Tuning a nanobody against the YcgL domain protein BFR57_06410

A surface that mixes acidic, basic and greasy side chains poses an awkward chemical problem: a binder has to cover the nonpolar parts while compensating every polar group it pulls out of water. The target here is such a case, the YcgL domain-containing protein BFR57_06410 from Idiomarinaceae, and the binder is a 125-residue nanobody.

Target sequence: MLCDVFKSSKKSDTYLYLPLGSEFDELPEALVNHFGTPQKIMTINLDKRDQLARISVEELKQHLVEPGYYLQLPPQQESML

Starting nanobody: QVQLVESGGGVVQPGRSLRLSCAASGSTLKIIVMGWYRQAPGKQRELVASINIDTGRKNYADSVKGRFTISRDNSKNTMYLQMNSLKPEDTAVYYCYAKAYIEISDDVVERFDYWGQGTQVTVSS

Predicted starting complex, target first:
């Protein structure tokens, strides 16, 4: 499974993970408005790793299936969604 | 080098059903999205339905939700669009669509879009 990673234009140290082929405008309107203009920073092959810095690949894949994205907030913030 | 061949279009009365098929062939590229677009005379091409191959997630235009169903048969490399409760406003040329990719290196992916030639769907009394 391949994954695109985007950086938020509005929120510091805030990243969005999408499955390859998913479009940013398919996401909930509130998230799109809050995140701002996305800047794609990389593509990751999740089959080549077991762990990312703050989440396991297994857990990330679960989020990419449902709800279809993973929002990573700055450290020490509680999850907003 | 992905080839997409649509079939199943035709002329039907309002309230009837049609099933479109799209067969993909000719390439070892990995397909990541398959879907359907349509274009009515004088209108821009619009997304009807899509499926992400890796996640299985489906996306539908609001105008077709609850009436149209996208599905895929992995064994035949074929995608389907079941169109129920057809309306005159569904009249359009329907295009099969695919996104494919190739991994060039560890962090570099090249993406390709492929289109079918289209099949006419006409809903008329």

Every structure and reported effect comes from computer prediction rather than measurement. Numbering runs sequentially along each chain, without an antibody scheme. Each round makes one mutation in the working design, meaning the best nanobody so far.

1. I to S at position 32, in CDR1, replaces a side chain resting against target L20. The predicted binding outlook is positive, and this becomes the working design. S32 still touches L20. Binder K99 gains contact with target G21, while binder E103 picks up target L2 and loses its salt bridge to K48. A smaller residue may let the loops settle closer.

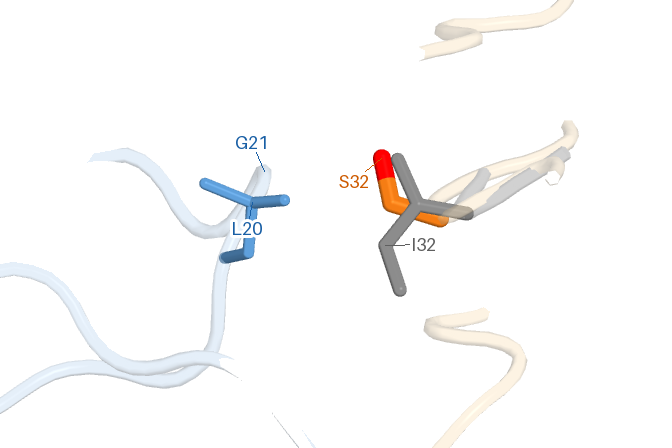
I to S at position 32 near target L20 and G21, with the old side chain gray, the new one orange and target residues blue. Here and below, any dashes link polar atoms that lie close in one sampled model; the description keeps to bonds found in a majority of the models.

2. R to E at position 111, in CDR3, changes a residue that pairs with target D4, hydrogen-bonds to T43 and sits near the like-charged K40. The model expects greatly diminished binding, so R111 stays. No reliable pose emerges. The reversal might suit K40, but it probably turns attraction to D4 into repulsion.

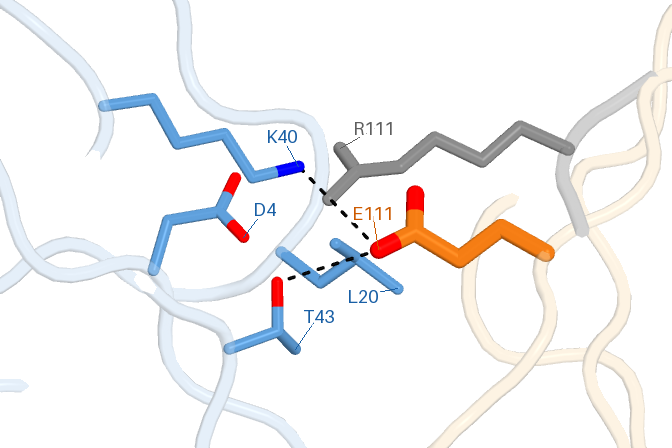
R to E at position 111, with target D4, L20, K40 and T43.

3. R to Q at position 57, in CDR2, alters an arginine that salt-bridges target E66, hydrogen-bonds to the backbone of V65 and P67, and lies along those two and G68. This strongly disfavors predicted binding and is dropped. The variant cannot be placed with confidence. Glutamine can donate hydrogen bonds, but likely lacks the necessary reach and charge.

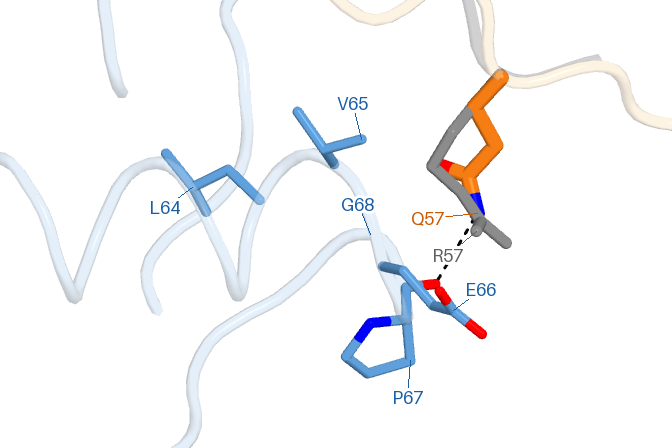
R to Q at position 57, with target residues L64 through G68.

4. T to I at position 55, in CDR2, swaps a residue touching target M1, P19 and V65. The variant underperforms the working design in prediction, so T55 stays. I55 keeps those neighbors and adds L64, while binder E103 loses target L2. Extra bulk may nudge the binder out of position, even on a nonpolar patch.

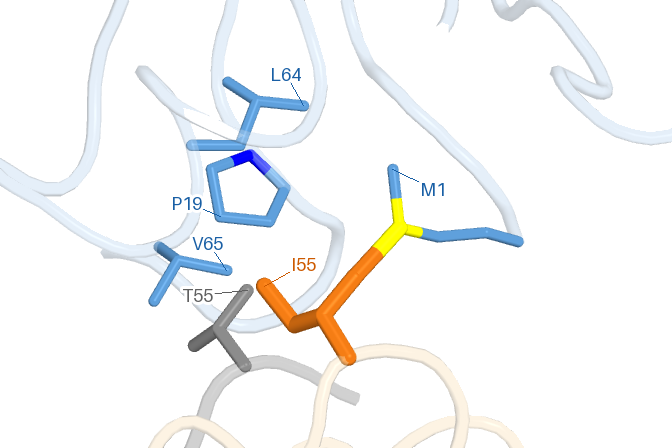
T to I at position 55, with target M1, P19, L64 and V65.

5. D to G at position 106, in CDR3, removes the side chain that salt-bridges target K48. Predicted affinity falls sharply, and the mutation is discarded. There is no dependable pose to inspect. Losing the charge pair and making the loop floppier could both contribute.

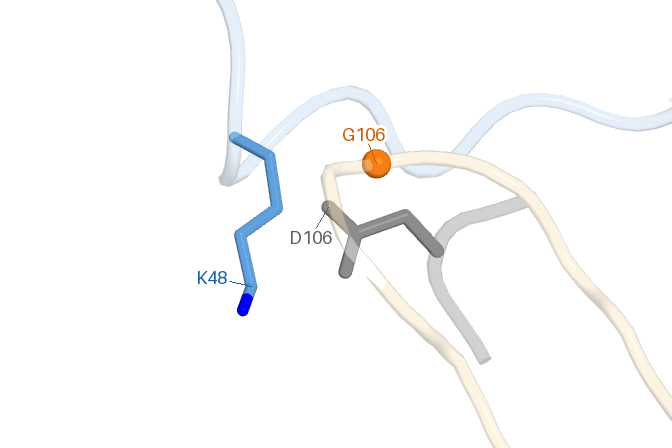
D to G at position 106, with target K48.

6. D to Y at position 107, in CDR3, replaces a residue that touches target I44, hydrogen-bonds to the N45 backbone and pairs with R49. The computed outlook is strongly negative, so D107 stays. The model finds no convincing arrangement. A large neutral ring is presumably a poor substitute for a compact carboxylate.

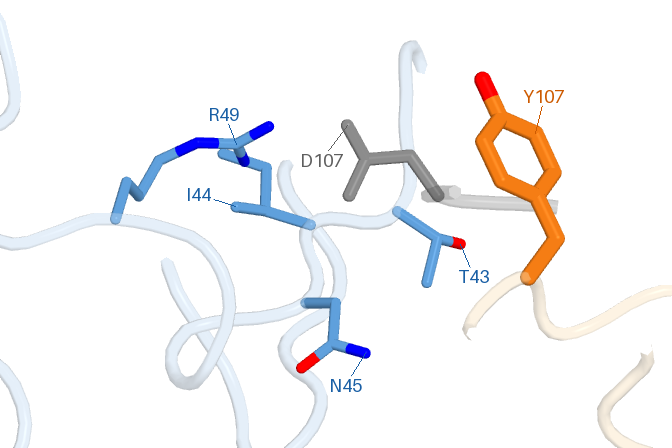
D to Y at position 107, overlaid on the earlier design's pose, with target T43, I44, N45 and R49.

7. D to E at position 107 lengthens that same partner of target I44, N45 and R49 by one carbon. Expected binding is diminished, and the working design stands. E107 only grazes target T43 and R49. Keeping the charge seems to soften the loss, but the longer chain apparently misplaces the carboxylate.

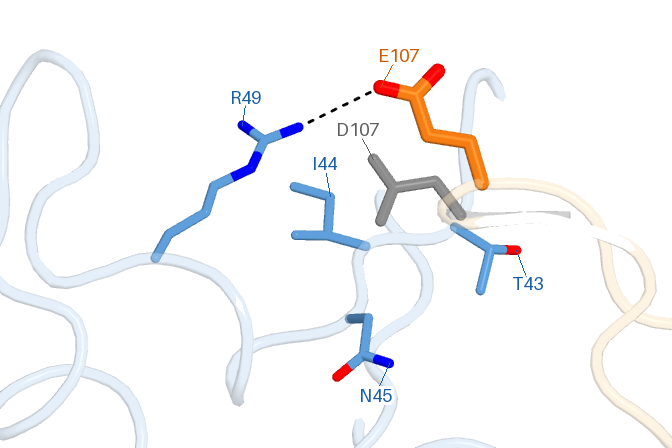
D to E at position 107, with target T43, I44, N45 and R49.

8. R to V at position 57 puts a short, branched side chain where arginine engages target V65 through G68. This heavily disfavors modelled binding and is not kept. Again no trustworthy pose results. Valine and glutamine both lack arginine's length and charge, which suggests this loop wants the whole package.

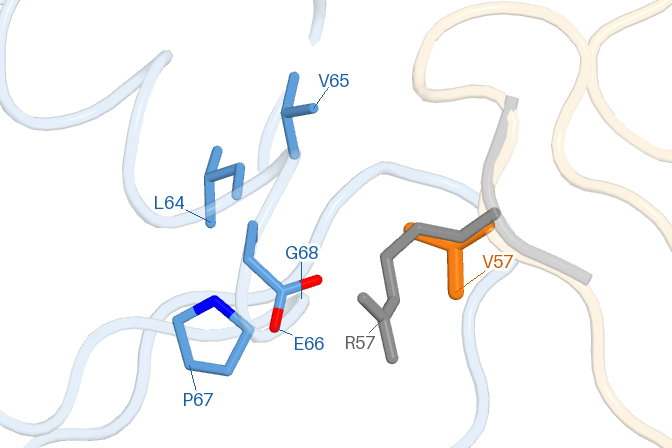
R to V at position 57, overlaid on the earlier design's pose, with target residues L64 through G68.

9. N to H at position 59, in CDR2, changes a residue lying against target E26. The variant is predicted to outperform the working design and replaces it. H59 touches the same glutamate, with no new bond. The ring may cover it better, but the contacts do not explain the gain.

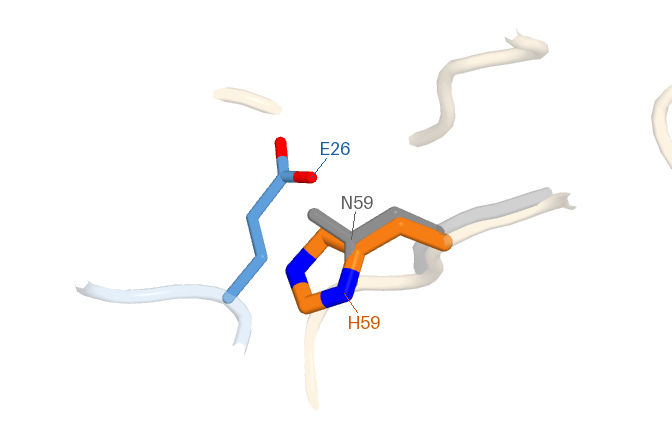
N to H at position 59, with target E26.

10. D to H at position 107 replaces the aspartate holding the target's N45 backbone and R49. Computed affinity drops steeply, so D107 remains. H107 merely brushes target T43 and R49. Binder E103 and D106 gain salt bridges to target K48, though D106 loses its close fit against K48 and its backbone hydrogen bond to N45. The new charge pairs apparently cannot make up for an unseated loop.

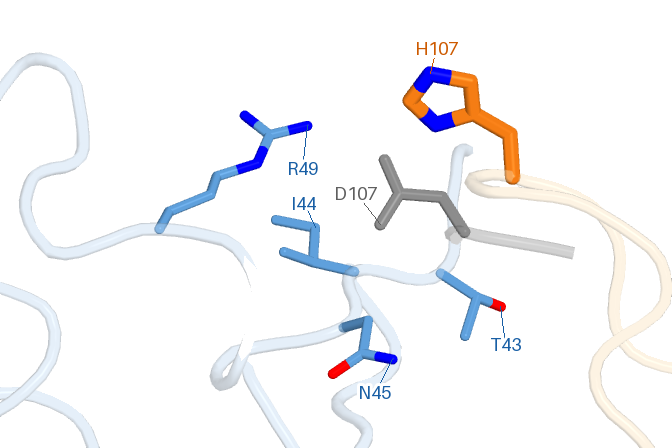
D to H at position 107, with target T43, I44, N45 and R49.

11. D to V at position 107 tries a compact nonpolar residue in place of those bonds to target N45 and R49. The predicted outlook is very poor, and the mutation is dropped. No credible complex forms in the model. Small size alone seems insufficient, since valine's side chain can make neither bond.

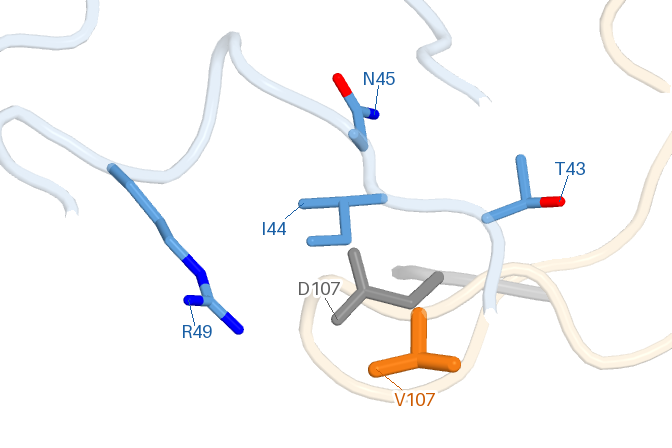
D to V at position 107, with target T43, I44, N45 and R49.

12. E to L at position 103, in CDR3, changes a residue that leans on target L2 and hydrogen-bonds to N45. The model expects much weaker binding, so E103 stays. L103 keeps the L2 contact but loses the hydrogen bond. Giving up negative charge in the vicinity of target K48 may also hurt.

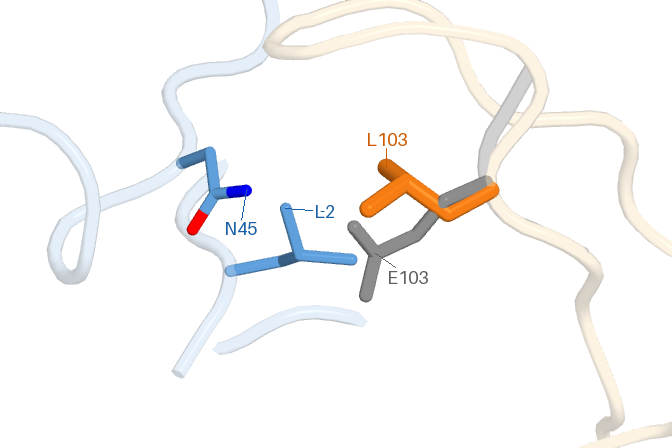
E to L at position 103, with target L2 and N45.

13. D to Q at position 54, in CDR2, replaces a residue touching target M1. This favors predicted binding and is carried forward. Q54 keeps M1 and adds a hydrogen bond to the target's L2 backbone. The likely advantage is a longer, neutral side chain that can donate as well as accept hydrogen bonds.

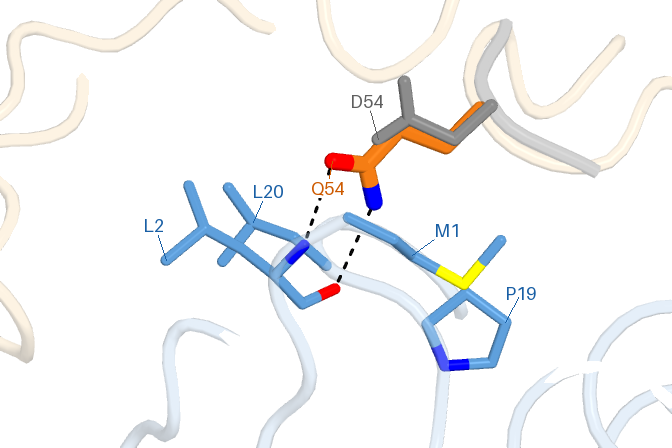
D to Q at position 54, with target M1, L2, P19 and L20.

14. S to G at position 32 removes the small side chain resting on target L20. In prediction the variant falls far behind the working design, so S32 stays. G32 hardly reaches L20. Binder V109 gains target T43, while binder D106 loses its backbone hydrogen bond to N45. Together with round 1, this suggests the position wants a small side chain that still makes contact.

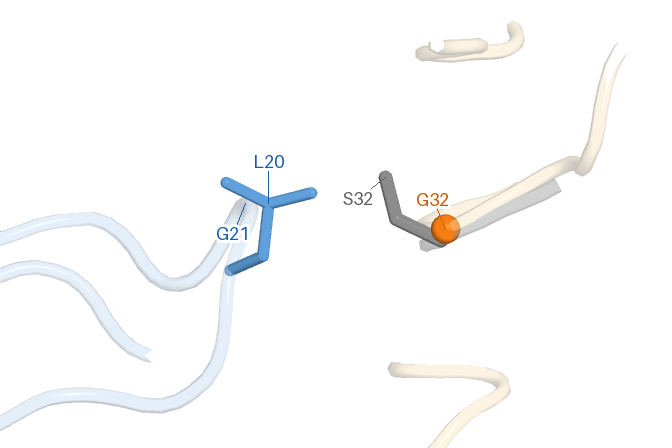
S to G at position 32, with target L20 and G21.

15. V to G at position 33, in CDR1, removes a side chain sitting against target G21. Predicted affinity rises, and this becomes the working design. G33 has little contact with G21, but binder S32 now hydrogen-bonds to the G21 backbone, and framework Y37 to target E23 and D25. Binder K99 and E103 lose hydrogen bonds to target G21 and N45, respectively, and binder R57 eases off target V65. Clearing the valine probably lets this target loop approach more closely. It also suggests that the lost N45 bond alone does not explain round 12.

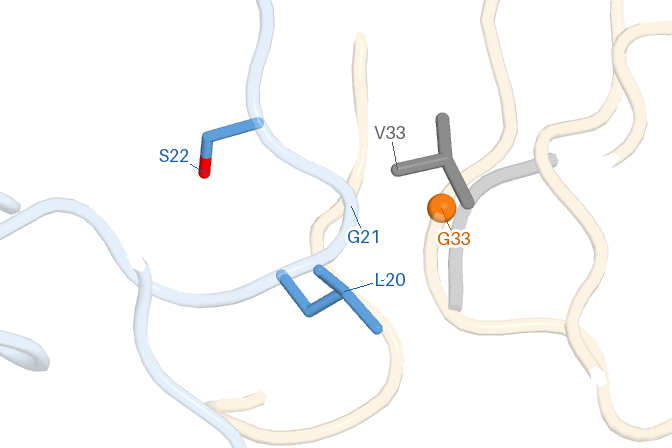
V to G at position 33, with target L20, G21 and S22.

16. D to H at position 107 returns in the updated working design, where the aspartate still holds the target's N45 backbone and R49. The computed outlook is strongly negative, so D107 stays. H107 makes no lasting target contact. Binder V108 takes over target L2 from V109, and binder S32 and D106 lose their hydrogen bonds to target G21 and N45. Losing this anchor seems to disturb even CDR1.

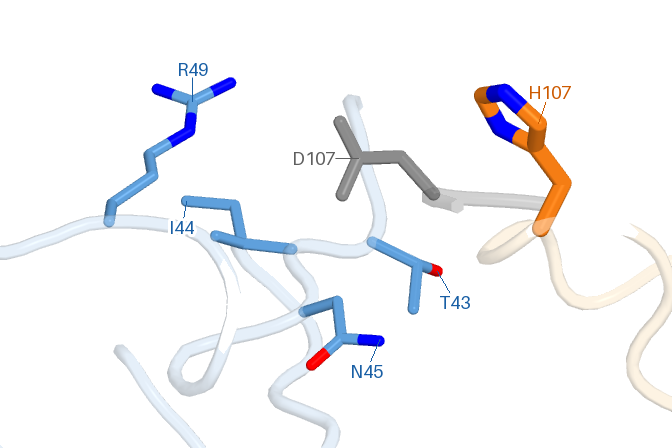
D to H at position 107 in the updated design, with target T43, I44, N45 and R49.

17. D to N at position 106 neutralizes a residue that lies against target K48, salt-bridges it and makes a backbone hydrogen bond to N45. Expected binding is diminished, and D106 stays. N106 makes only a hydrogen bond to K48. The loss is milder than with glycine, suggesting that a polar side chain helps and a charged one helps more.

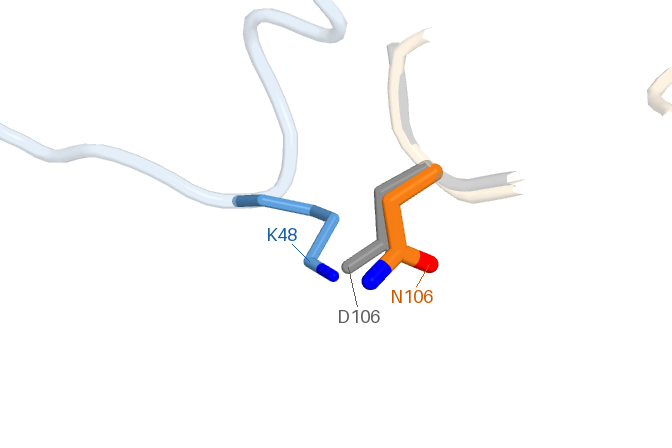
D to N at position 106, with target K48.

The best design overall comes from round 15 and carries S32, G33, Q54 and H59. It is predicted to bind far better than the starting nanobody, with a confidently modelled interface.

Final nanobody: QVQLVESGGGVVQPGRSLRLSCAASGSTLKISGMGWYRQAPGKQRELVASINIQTGRKHYADSVKGRFTISRDNSKNTMYLQMNSLKPEDTAVYYCYAKAYIEISDDVVERFDYWGQGTQVTVSS

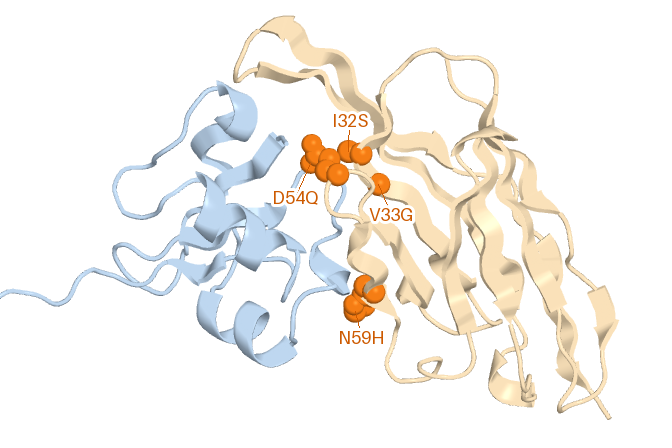
The whole final complex, with the target pale blue, the binder pale orange and side chains that differ from the start as orange spheres.

So what does this target want? The predictions favor a binder anchored by well-placed charges: R57 on target E66 and the nearby backbone, R111 on target D4, D106 on target K48, and D107 on the target's R49 and N45 backbone. Position 107 looks especially strict, since even glutamate falls short. Binder Y101, E103 and V109 cover target L2, and K99 pairs with target E23, though of these only E103 is tested, and it beats leucine.

Near target L20 and G21, the predictions favor making room, with serine at binder position 32 and glycine at 33. In CDR2 they prefer a neutral hydrogen-bond donor at 54, threonine at 55 and histidine at 59. They argue against neutralizing or reversing the anchors, trimming position 32 down to glycine, and adding greasy bulk at 55 or 103 just because nonpolar target residues lie nearby.